Editing a minibinder against ketosteroid isomerase

The target is ketosteroid isomerase from Bacteroidota: MNHKAILEKANAAITEGDYEGFLSFCTEDTTWTFVGDRILRGKQAVREYMAATYLEPPKFMVENLIAEGEFVTAIGKINMKNEEGKMTAYSYCDVWRFRDGKMAELEAFVIGI

The starting binder is: SLSPEEKAERFARLIAKFGENLLKRGPRRAVEELAEVFARKAEEEKGTALGEAYRLTAEALRRALRR

Modelled complex:
Amino acid sequence: MNHKAILEKANAAITEGDYEGFLSFCTEDTTWTFVGDRILRGKQAVREYMAATYLEPPKFMVENLIAEGEFVTAIGKINMKNEEGKMTAYSYCDVWRFRDGKMAELEAFVIGI
Amino acid sequence: SLSPEEKAERFARLIAKFGENLLKRGPRRAVEELAEVFARKAEEEKGTALGEAYRLTAEALRRALRR
């Protein structure tokens, strides 16, 4: 299965609220770096972040996918509820590095629109 | 709190720095395509703060590709 297809399935799991389904595509030591903000290390840190932050499942609107070697870059928009409960749109660029067919590292770049 | 211009510059700088590091690993074609994607998005959003962020990002990635 190519890395683009894996990422698409993983993002679909998040959008459906199936966060454990998403994590099944990740390595045990998966790392989420929100560039300029914070780093989440390991599945448990990611699980705790999603539980605390995703008031509703985020809606990914992927506009471009770029794959080469072990990397897949997704660019598009995300709709999600902010801390005040308001639906907010963001532009994003996610760079995933795969290892052994699993998502091992995320570098996420986010800007409000 | 950052102004829209400052947010755009920060976004571009962070992505460009990441692109420089990514180039050390060899996926040059992916960085080239990323710059092209941001250039197209900048034209689609021309005249907006988001379009400016995209434009600066494309420019910085292209500089990184030229070194």

All structures and outcomes here are predictions from a structural model, plausible but unconfirmed by measurement.

1. Tyrosine in place of Phe18 (helix 1) and proline in place of Leu50 (helix 3) are predicted to be tolerated, with no gain, so the starting binder remains the working design. Phe18 rests on the target's Val95, Glu107 and Phe109, and Leu50 on its Ser91 and Ile113. Tyrosine may fit because it keeps the aromatic ring, but this variant's placement is uncertain.

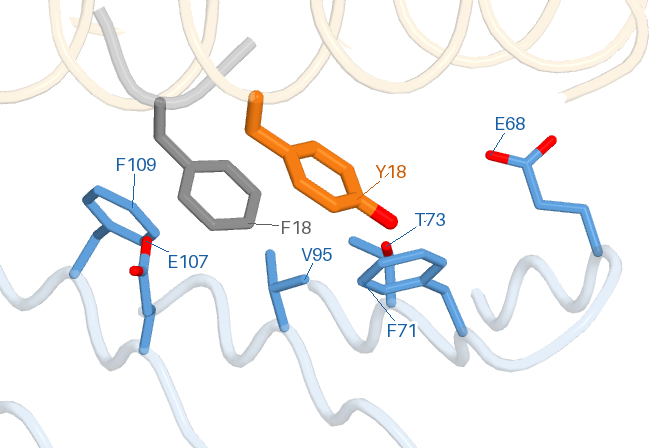
Tyrosine in place of Phe18 near target Val95, Glu107 and Phe109, with the old side chain gray, the new one orange and target residues blue. Only one of the repeated predictions is pictured each time, with dashes for its possible hydrogen bonds; the discussion ignores those that don't recur across predictions.

2. Leucine in place of Phe11 (helix 1) and glutamine in place of Glu33 (helix 2) give a predicted loss. Phe11 covers target Phe109, Val110 and Ile111, while Glu33 meets target Ile66. Leucine may cover that hydrophobic strand less fully, though no reliable pose supports this.

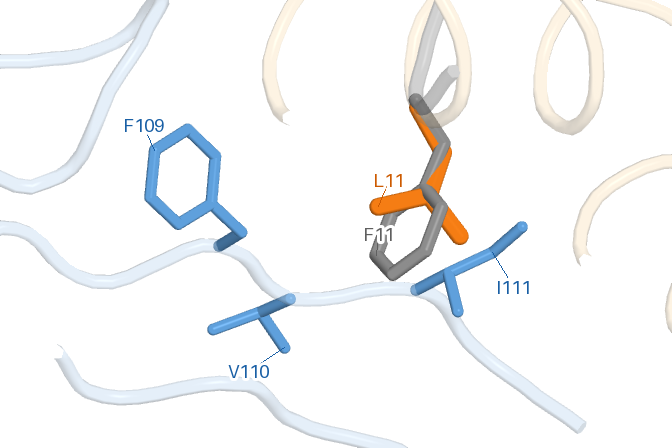
Leucine in place of Phe11, overlaid on the earlier pose, with target Phe109, Val110 and Ile111.

3. Glutamine in place of Phe18 and asparagine in place of Arg25, both in helix 1, are disfavored by the calculation. Arg25 lies against target Phe71 and Arg97. Removing the arginine–arginine repulsion might not make up for lost packing, but the new contacts are unresolved.

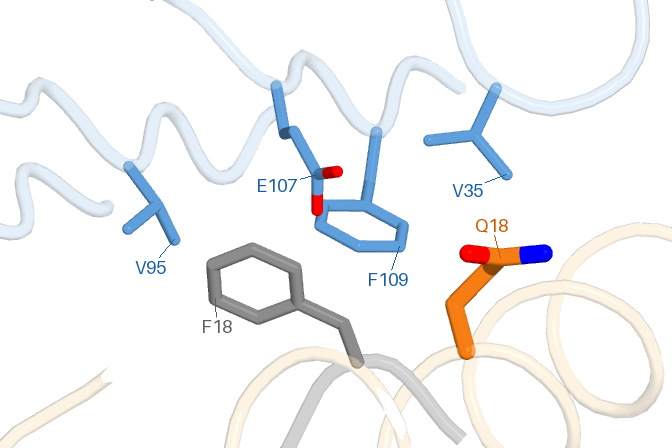
Glutamine in place of Phe18, with target Val95, Glu107 and Phe109.

4. Methionine in place of Lys7 and lysine in place of Arg10, early in helix 1, are predicted to be harmless but no better, and are not kept. Lys7 touches target Ile111, and Arg10 hydrogen-bonds to the backbone of target Gly36. Both replacements could chemically fill those roles, although the pose is uncertain.

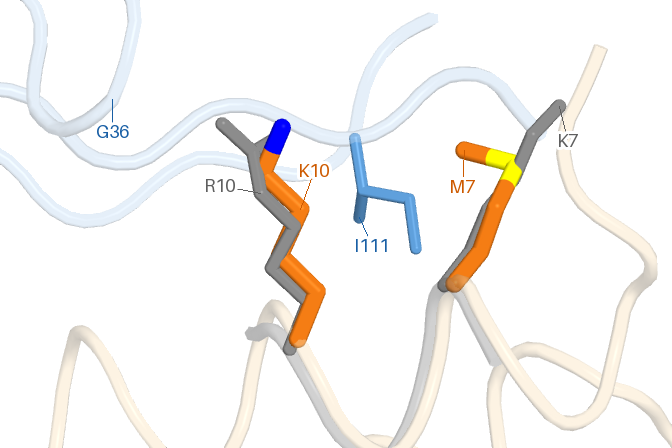
Methionine in place of Lys7 and lysine in place of Arg10, with target Gly36 and Ile111.

5. Tyrosine in place of Phe18, now with lysine in place of Leu34 (helix 2), is predicted to be damaging. Leu34 sits against target Ile66 and Ile75. There is no dependable pose, but tyrosine was tolerated in variant 1, so a charge on this greasy patch is the likelier cause.

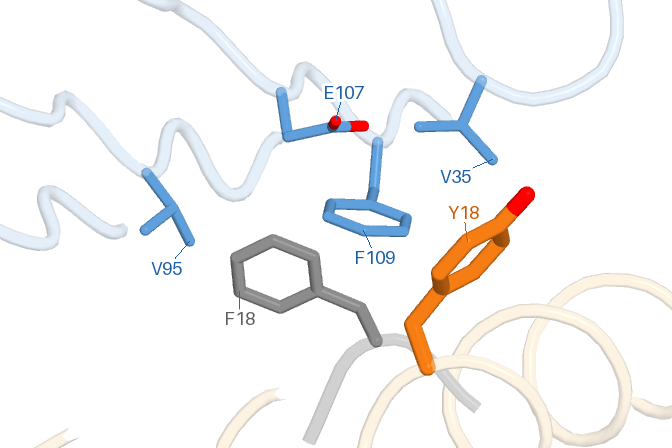
Tyrosine in place of Phe18, overlaid on the earlier pose, with target Val95, Glu107 and Phe109.

6. Glutamine in place of Leu34 and alanine in place of Val37 bring a predicted loss. The original helix 2 residues share target Ile75, with Val37 also reaching target Asn64. Making one polar and the other smaller plausibly weakens that packing, though the variant cannot be placed reliably.

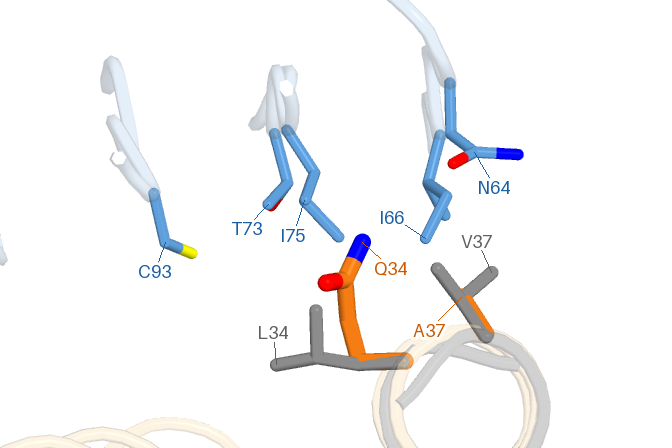
Glutamine in place of Leu34 and alanine in place of Val37, overlaid on the earlier pose, with target Asn64, Ile66 and Ile75.

7. Proline in place of Arg29, leucine in place of Ala30 and lysine in place of Glu33 give a large predicted gain, and this becomes the working design. Previously, the start of helix 2 made backbone hydrogen bonds to target Glu68. Now Pro29 and Leu30 lie against that glutamate, Leu30 also reaches target Phe71, and Lys33 forms a salt bridge to Glu68 while keeping the contact with target Ile66. Complementary charge and added nonpolar surface probably help, but no edit is isolated. The pose also shifts: Lys7 and Phe11 reach the target's C-terminal residues, while Arg10 loses its hydrogen bond and Leu14 draws away from target Val35 and Phe109.

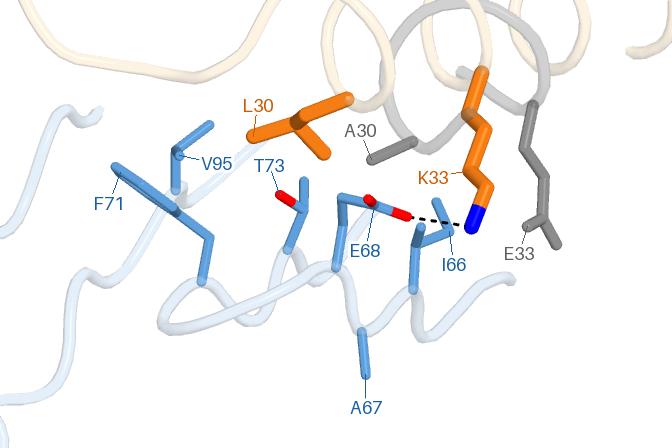
Leucine in place of Ala30 and lysine in place of Glu33, with target Ile66, Glu68 and Phe71.

8. Isoleucine in place of Phe18 and glutamate in place of Lys41 (helix 2) are strongly disfavored by the calculation. In the working design, Phe18 spans target Val35, Cys93, Val95, Glu107 and Phe109; isoleucine misses Cys93. Glu41 keeps a hydrogen bond to target Asn64, but leaves target Ile75 and turns a salt bridge with target Glu63 into a like-charge pairing. Either edit could be costly.

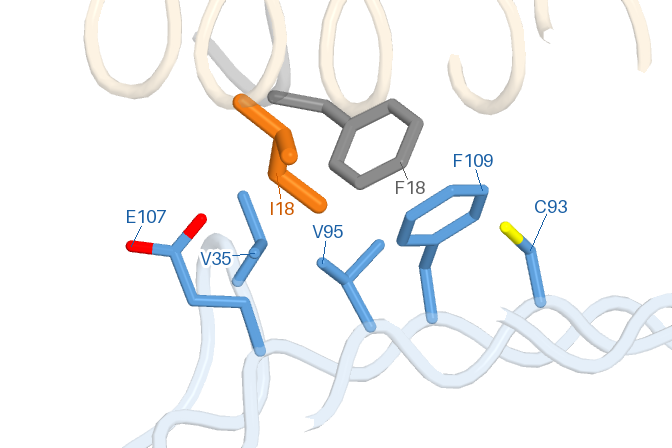
Isoleucine in place of Phe18, with target Cys93, Val95 and Phe109.

9. Lysine in place of Leu14 (helix 1) and alanine in place of Tyr54 (helix 3) are predicted to be very harmful. Leu14 only grazes target Val35, Gly36 and Phe109, while Tyr54 contacts target Ile111. Without a trustworthy pose, a misplaced charge and lost bulk are only possible explanations.

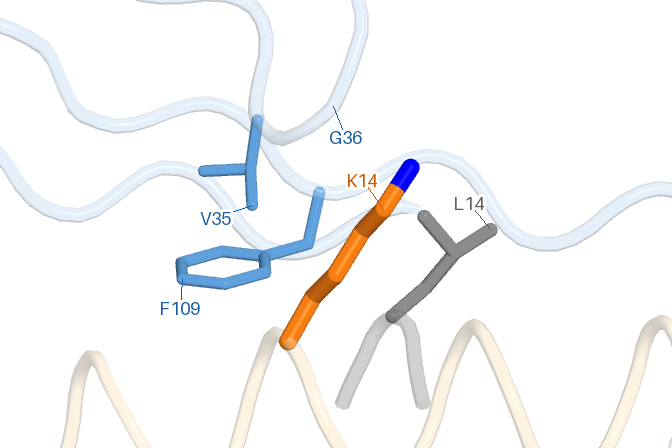
Lysine in place of Leu14, with target Val35, Gly36 and Phe109.

10. Proline in place of Phe18, leucine in place of Pro27 and glutamine in place of Arg40 produce a large predicted loss. Loop position 27 still touches target Phe71, and position 40 in helix 2 has no lasting target contact either way. Suspicion falls on Pro18, which gives up target Cys93, Val95 and Glu107 and may distort helix 1.

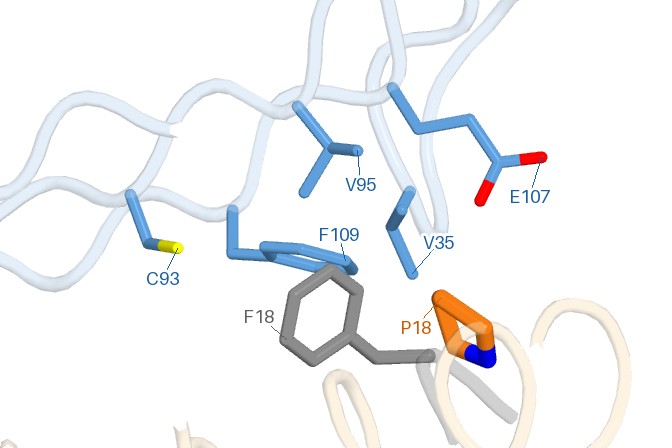
Proline in place of Phe18, with target Val35, Cys93, Val95, Glu107 and Phe109.

11. Methionine in place of Phe38 (helix 2) and leucine in place of Ala53 (helix 3) are predicted to be highly damaging. Phe38 bridges target Ile75, Cys93 and Ile111, whereas methionine keeps only Cys93. Position 53 moves from target Ile113 to Ile111. A broad ring may span these strands better than a flexible chain.

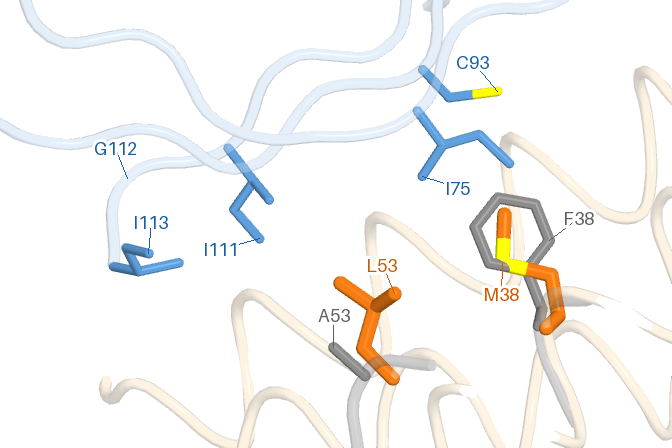
Methionine in place of Phe38 and leucine in place of Ala53, with target Ile75, Cys93, Ile111 and Ile113.

12. The calculation strongly disfavors valine in place of Phe18 combined with methionine in place of Pro27. Met27 adds a contact with target Glu68, but Val18 loses target Val35, Cys93 and Val95. Valine is probably too short, and it is also a poor helix former.

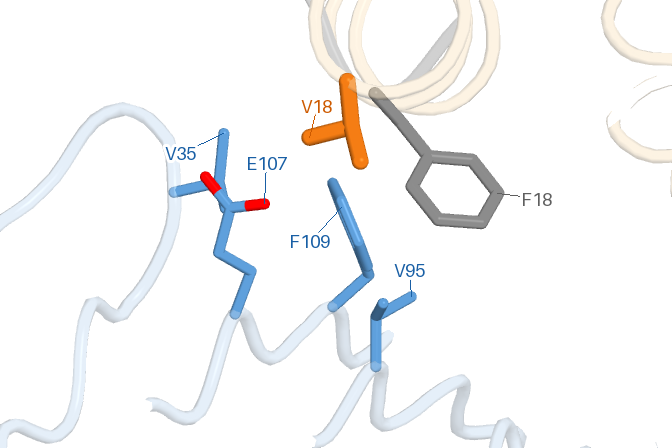
Valine in place of Phe18, with the old binder overlaid on the new pose, near target Val95, Glu107 and Phe109.

13. Methionine in place of Leu14, alanine in place of Phe18 and histidine in place of Leu22, all in helix 1, give a large predicted loss. Met14 settles on target Val35 and Phe109, and His22 gains target Phe71 and a hydrogen bond to target Glu107. Ala18 retains only target Phe109, so the neighbors' extra contacts apparently cannot replace the ring.

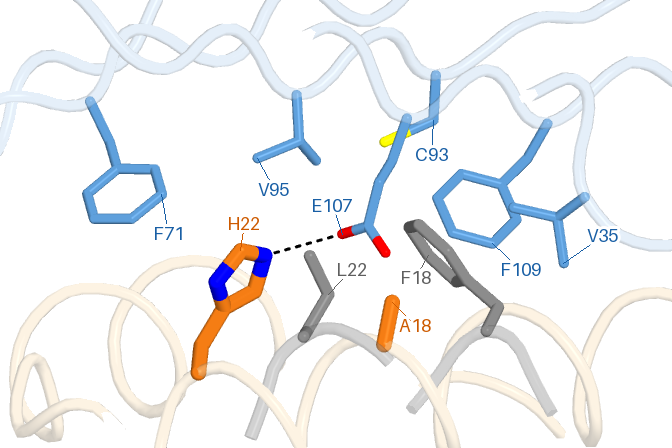
Alanine in place of Phe18 and histidine in place of Leu22, with target Phe71, Val95, Glu107 and Phe109.

14. Histidine in place of Phe18 and tyrosine in place of Leu56 (helix 3) are predicted to be severely damaging. Leu56 merely brushes target Ile113. Histidine's smaller, more polar ring may suit Phe18's largely hydrophobic site poorly, but the pose is too uncertain to tell.

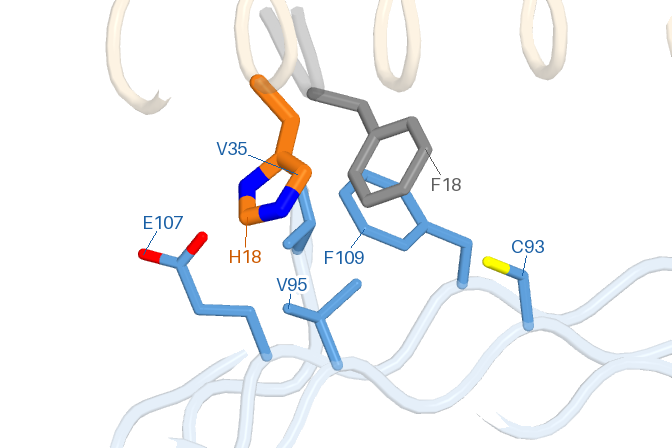
Histidine in place of Phe18, with target Cys93, Val95 and Phe109.

15. Histidine in place of Phe18, this time with phenylalanine in place of Gly26 in the loop, is predicted to be very harmful. His18 keeps only target Val35. Phe26 covers target Phe71, Val95 and Glu107, where glycine just skimmed Phe71, yet a ring supplied from the loop does not seem to compensate.

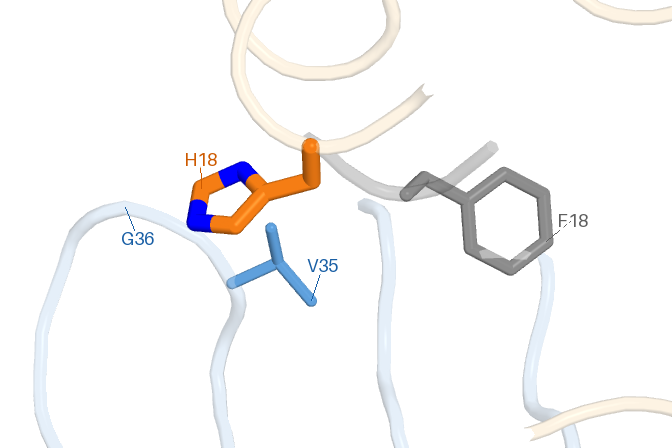
Histidine in place of Phe18, with the old binder overlaid on the new pose, near target Val35 and Gly36.

16. Glutamine in place of Ile15 (helix 1), glycine in place of Arg25 and aspartate in place of Lys41 cause a large predicted loss. Ile15 contacts target Phe109, Lys41 pairs with target Glu63, and Arg25 is now peripheral. The new contacts are unresolved; weaker packing, a looser helix and charge repulsion could all contribute.

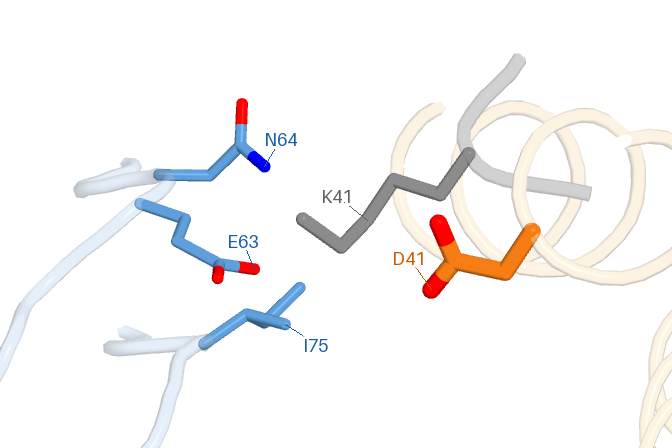
Aspartate in place of Lys41, with target Glu63, Asn64 and Ile75.

17. Glycine in place of Phe11 and aspartate in place of Arg25 are disfavored by the calculation. Phe11 lies across target Phe109, Ile111, Gly112 and Ile113, and glycine holds none of them, which likely explains the loss. Asp25 scarcely reaches target Arg97, so the opposite charges form no salt bridge.

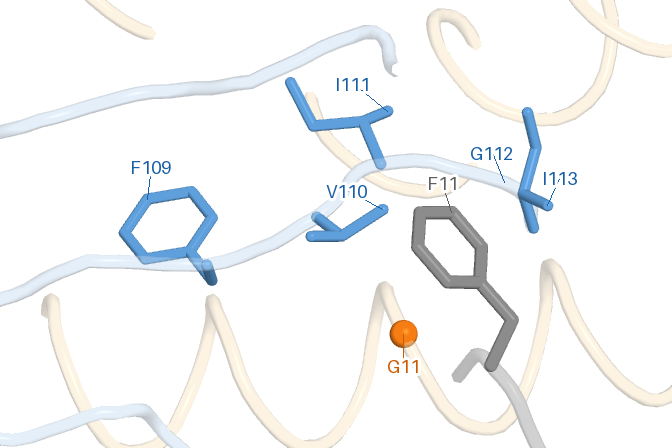
Glycine in place of Phe11, with target Phe109 through Ile113.

18. Glutamine in place of Phe18, asparagine in place of Arg25 and lysine in place of Leu50 are predicted to be highly damaging. Arg25 and Leu50 make only glancing target contacts in the working design, so losing Phe18's ring is the leading suspect, albeit without a reliable pose.

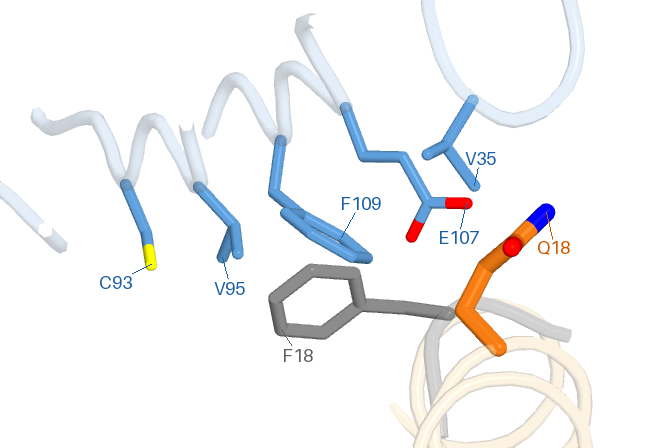
Glutamine in place of Phe18, with target Val35, Cys93, Val95 and Phe109.

19. Methionine in place of Leu34 and phenylalanine in place of Tyr54 are predicted to be advantageous, and both enter the working design. Met34 touches target Thr73 as leucine did, while Phe54 leaves target Ile111 and only skims target Ser91. Elsewhere, Pro4 gains target Ile113, and Lys7 meets target Ile111 and hydrogen-bonds to the backbone of target Gly112. The C-terminal contacts acquired in variant 7 disappear. Both edits preserve hydrophobic bulk, but their own contacts do not explain the gain.

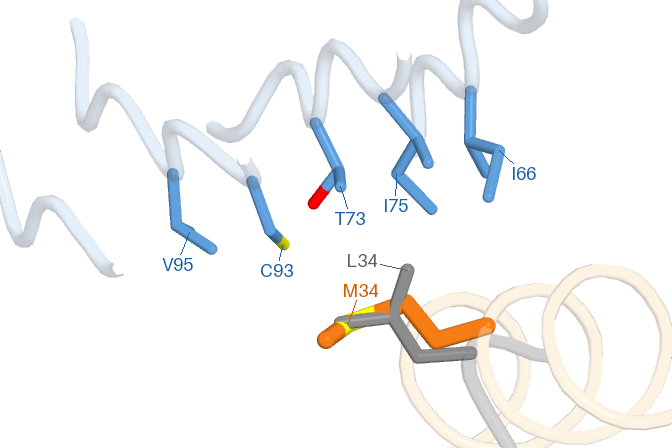
Methionine in place of Leu34, with target Ile66, Thr73 and Ile75.

The best design overall combines the edits of variants 7 and 19, with a confidently modelled interface and a large predicted gain over the start: SLSPEEKAERFARLIAKFGENLLKRGPRPLVEKMAEVFARKAEEEKGTALGEAFRLTAEALRRALRR

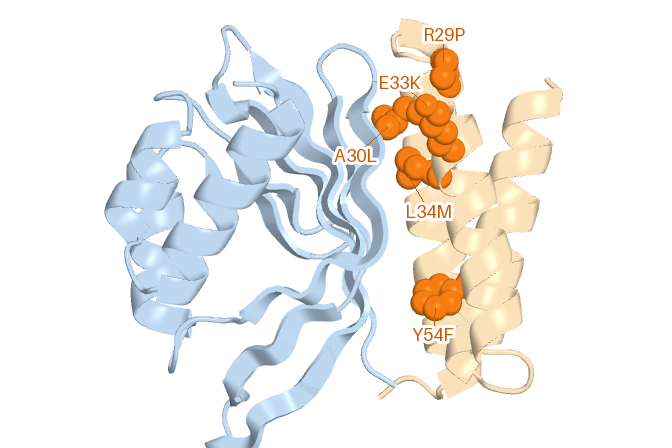
The final complex, with the target pale blue, the binder pale orange and side chains that differ from the start as orange spheres.

The predictions favor a binder that covers the target's strands with hydrophobic side chains and matches the nearby acids with lysines. Since every variant combines edits, preferences at single positions remain inferences.

On helix 1, they favor a large aromatic at position 18, over target Val95, Glu107 and Phe109. Phenylalanine is best supported, and tyrosine is the only replacement seen in a tolerated variant. Phe11 and Ile15 extend the nonpolar cover around target Phe109.

On helix 2, they favor Pro29, Leu30 and Lys33 together around target Glu68, Val37 and Phe38 over target Ile75, and Lys41 opposite target Glu63. Nonpolar Met34 is favored together with Phe54 in helix 3.

They argue against small, aliphatic or strongly polar residues at binder position 18, removing the rings at 11, 38 or 54, polar or charged residues at 34, and acids at 41.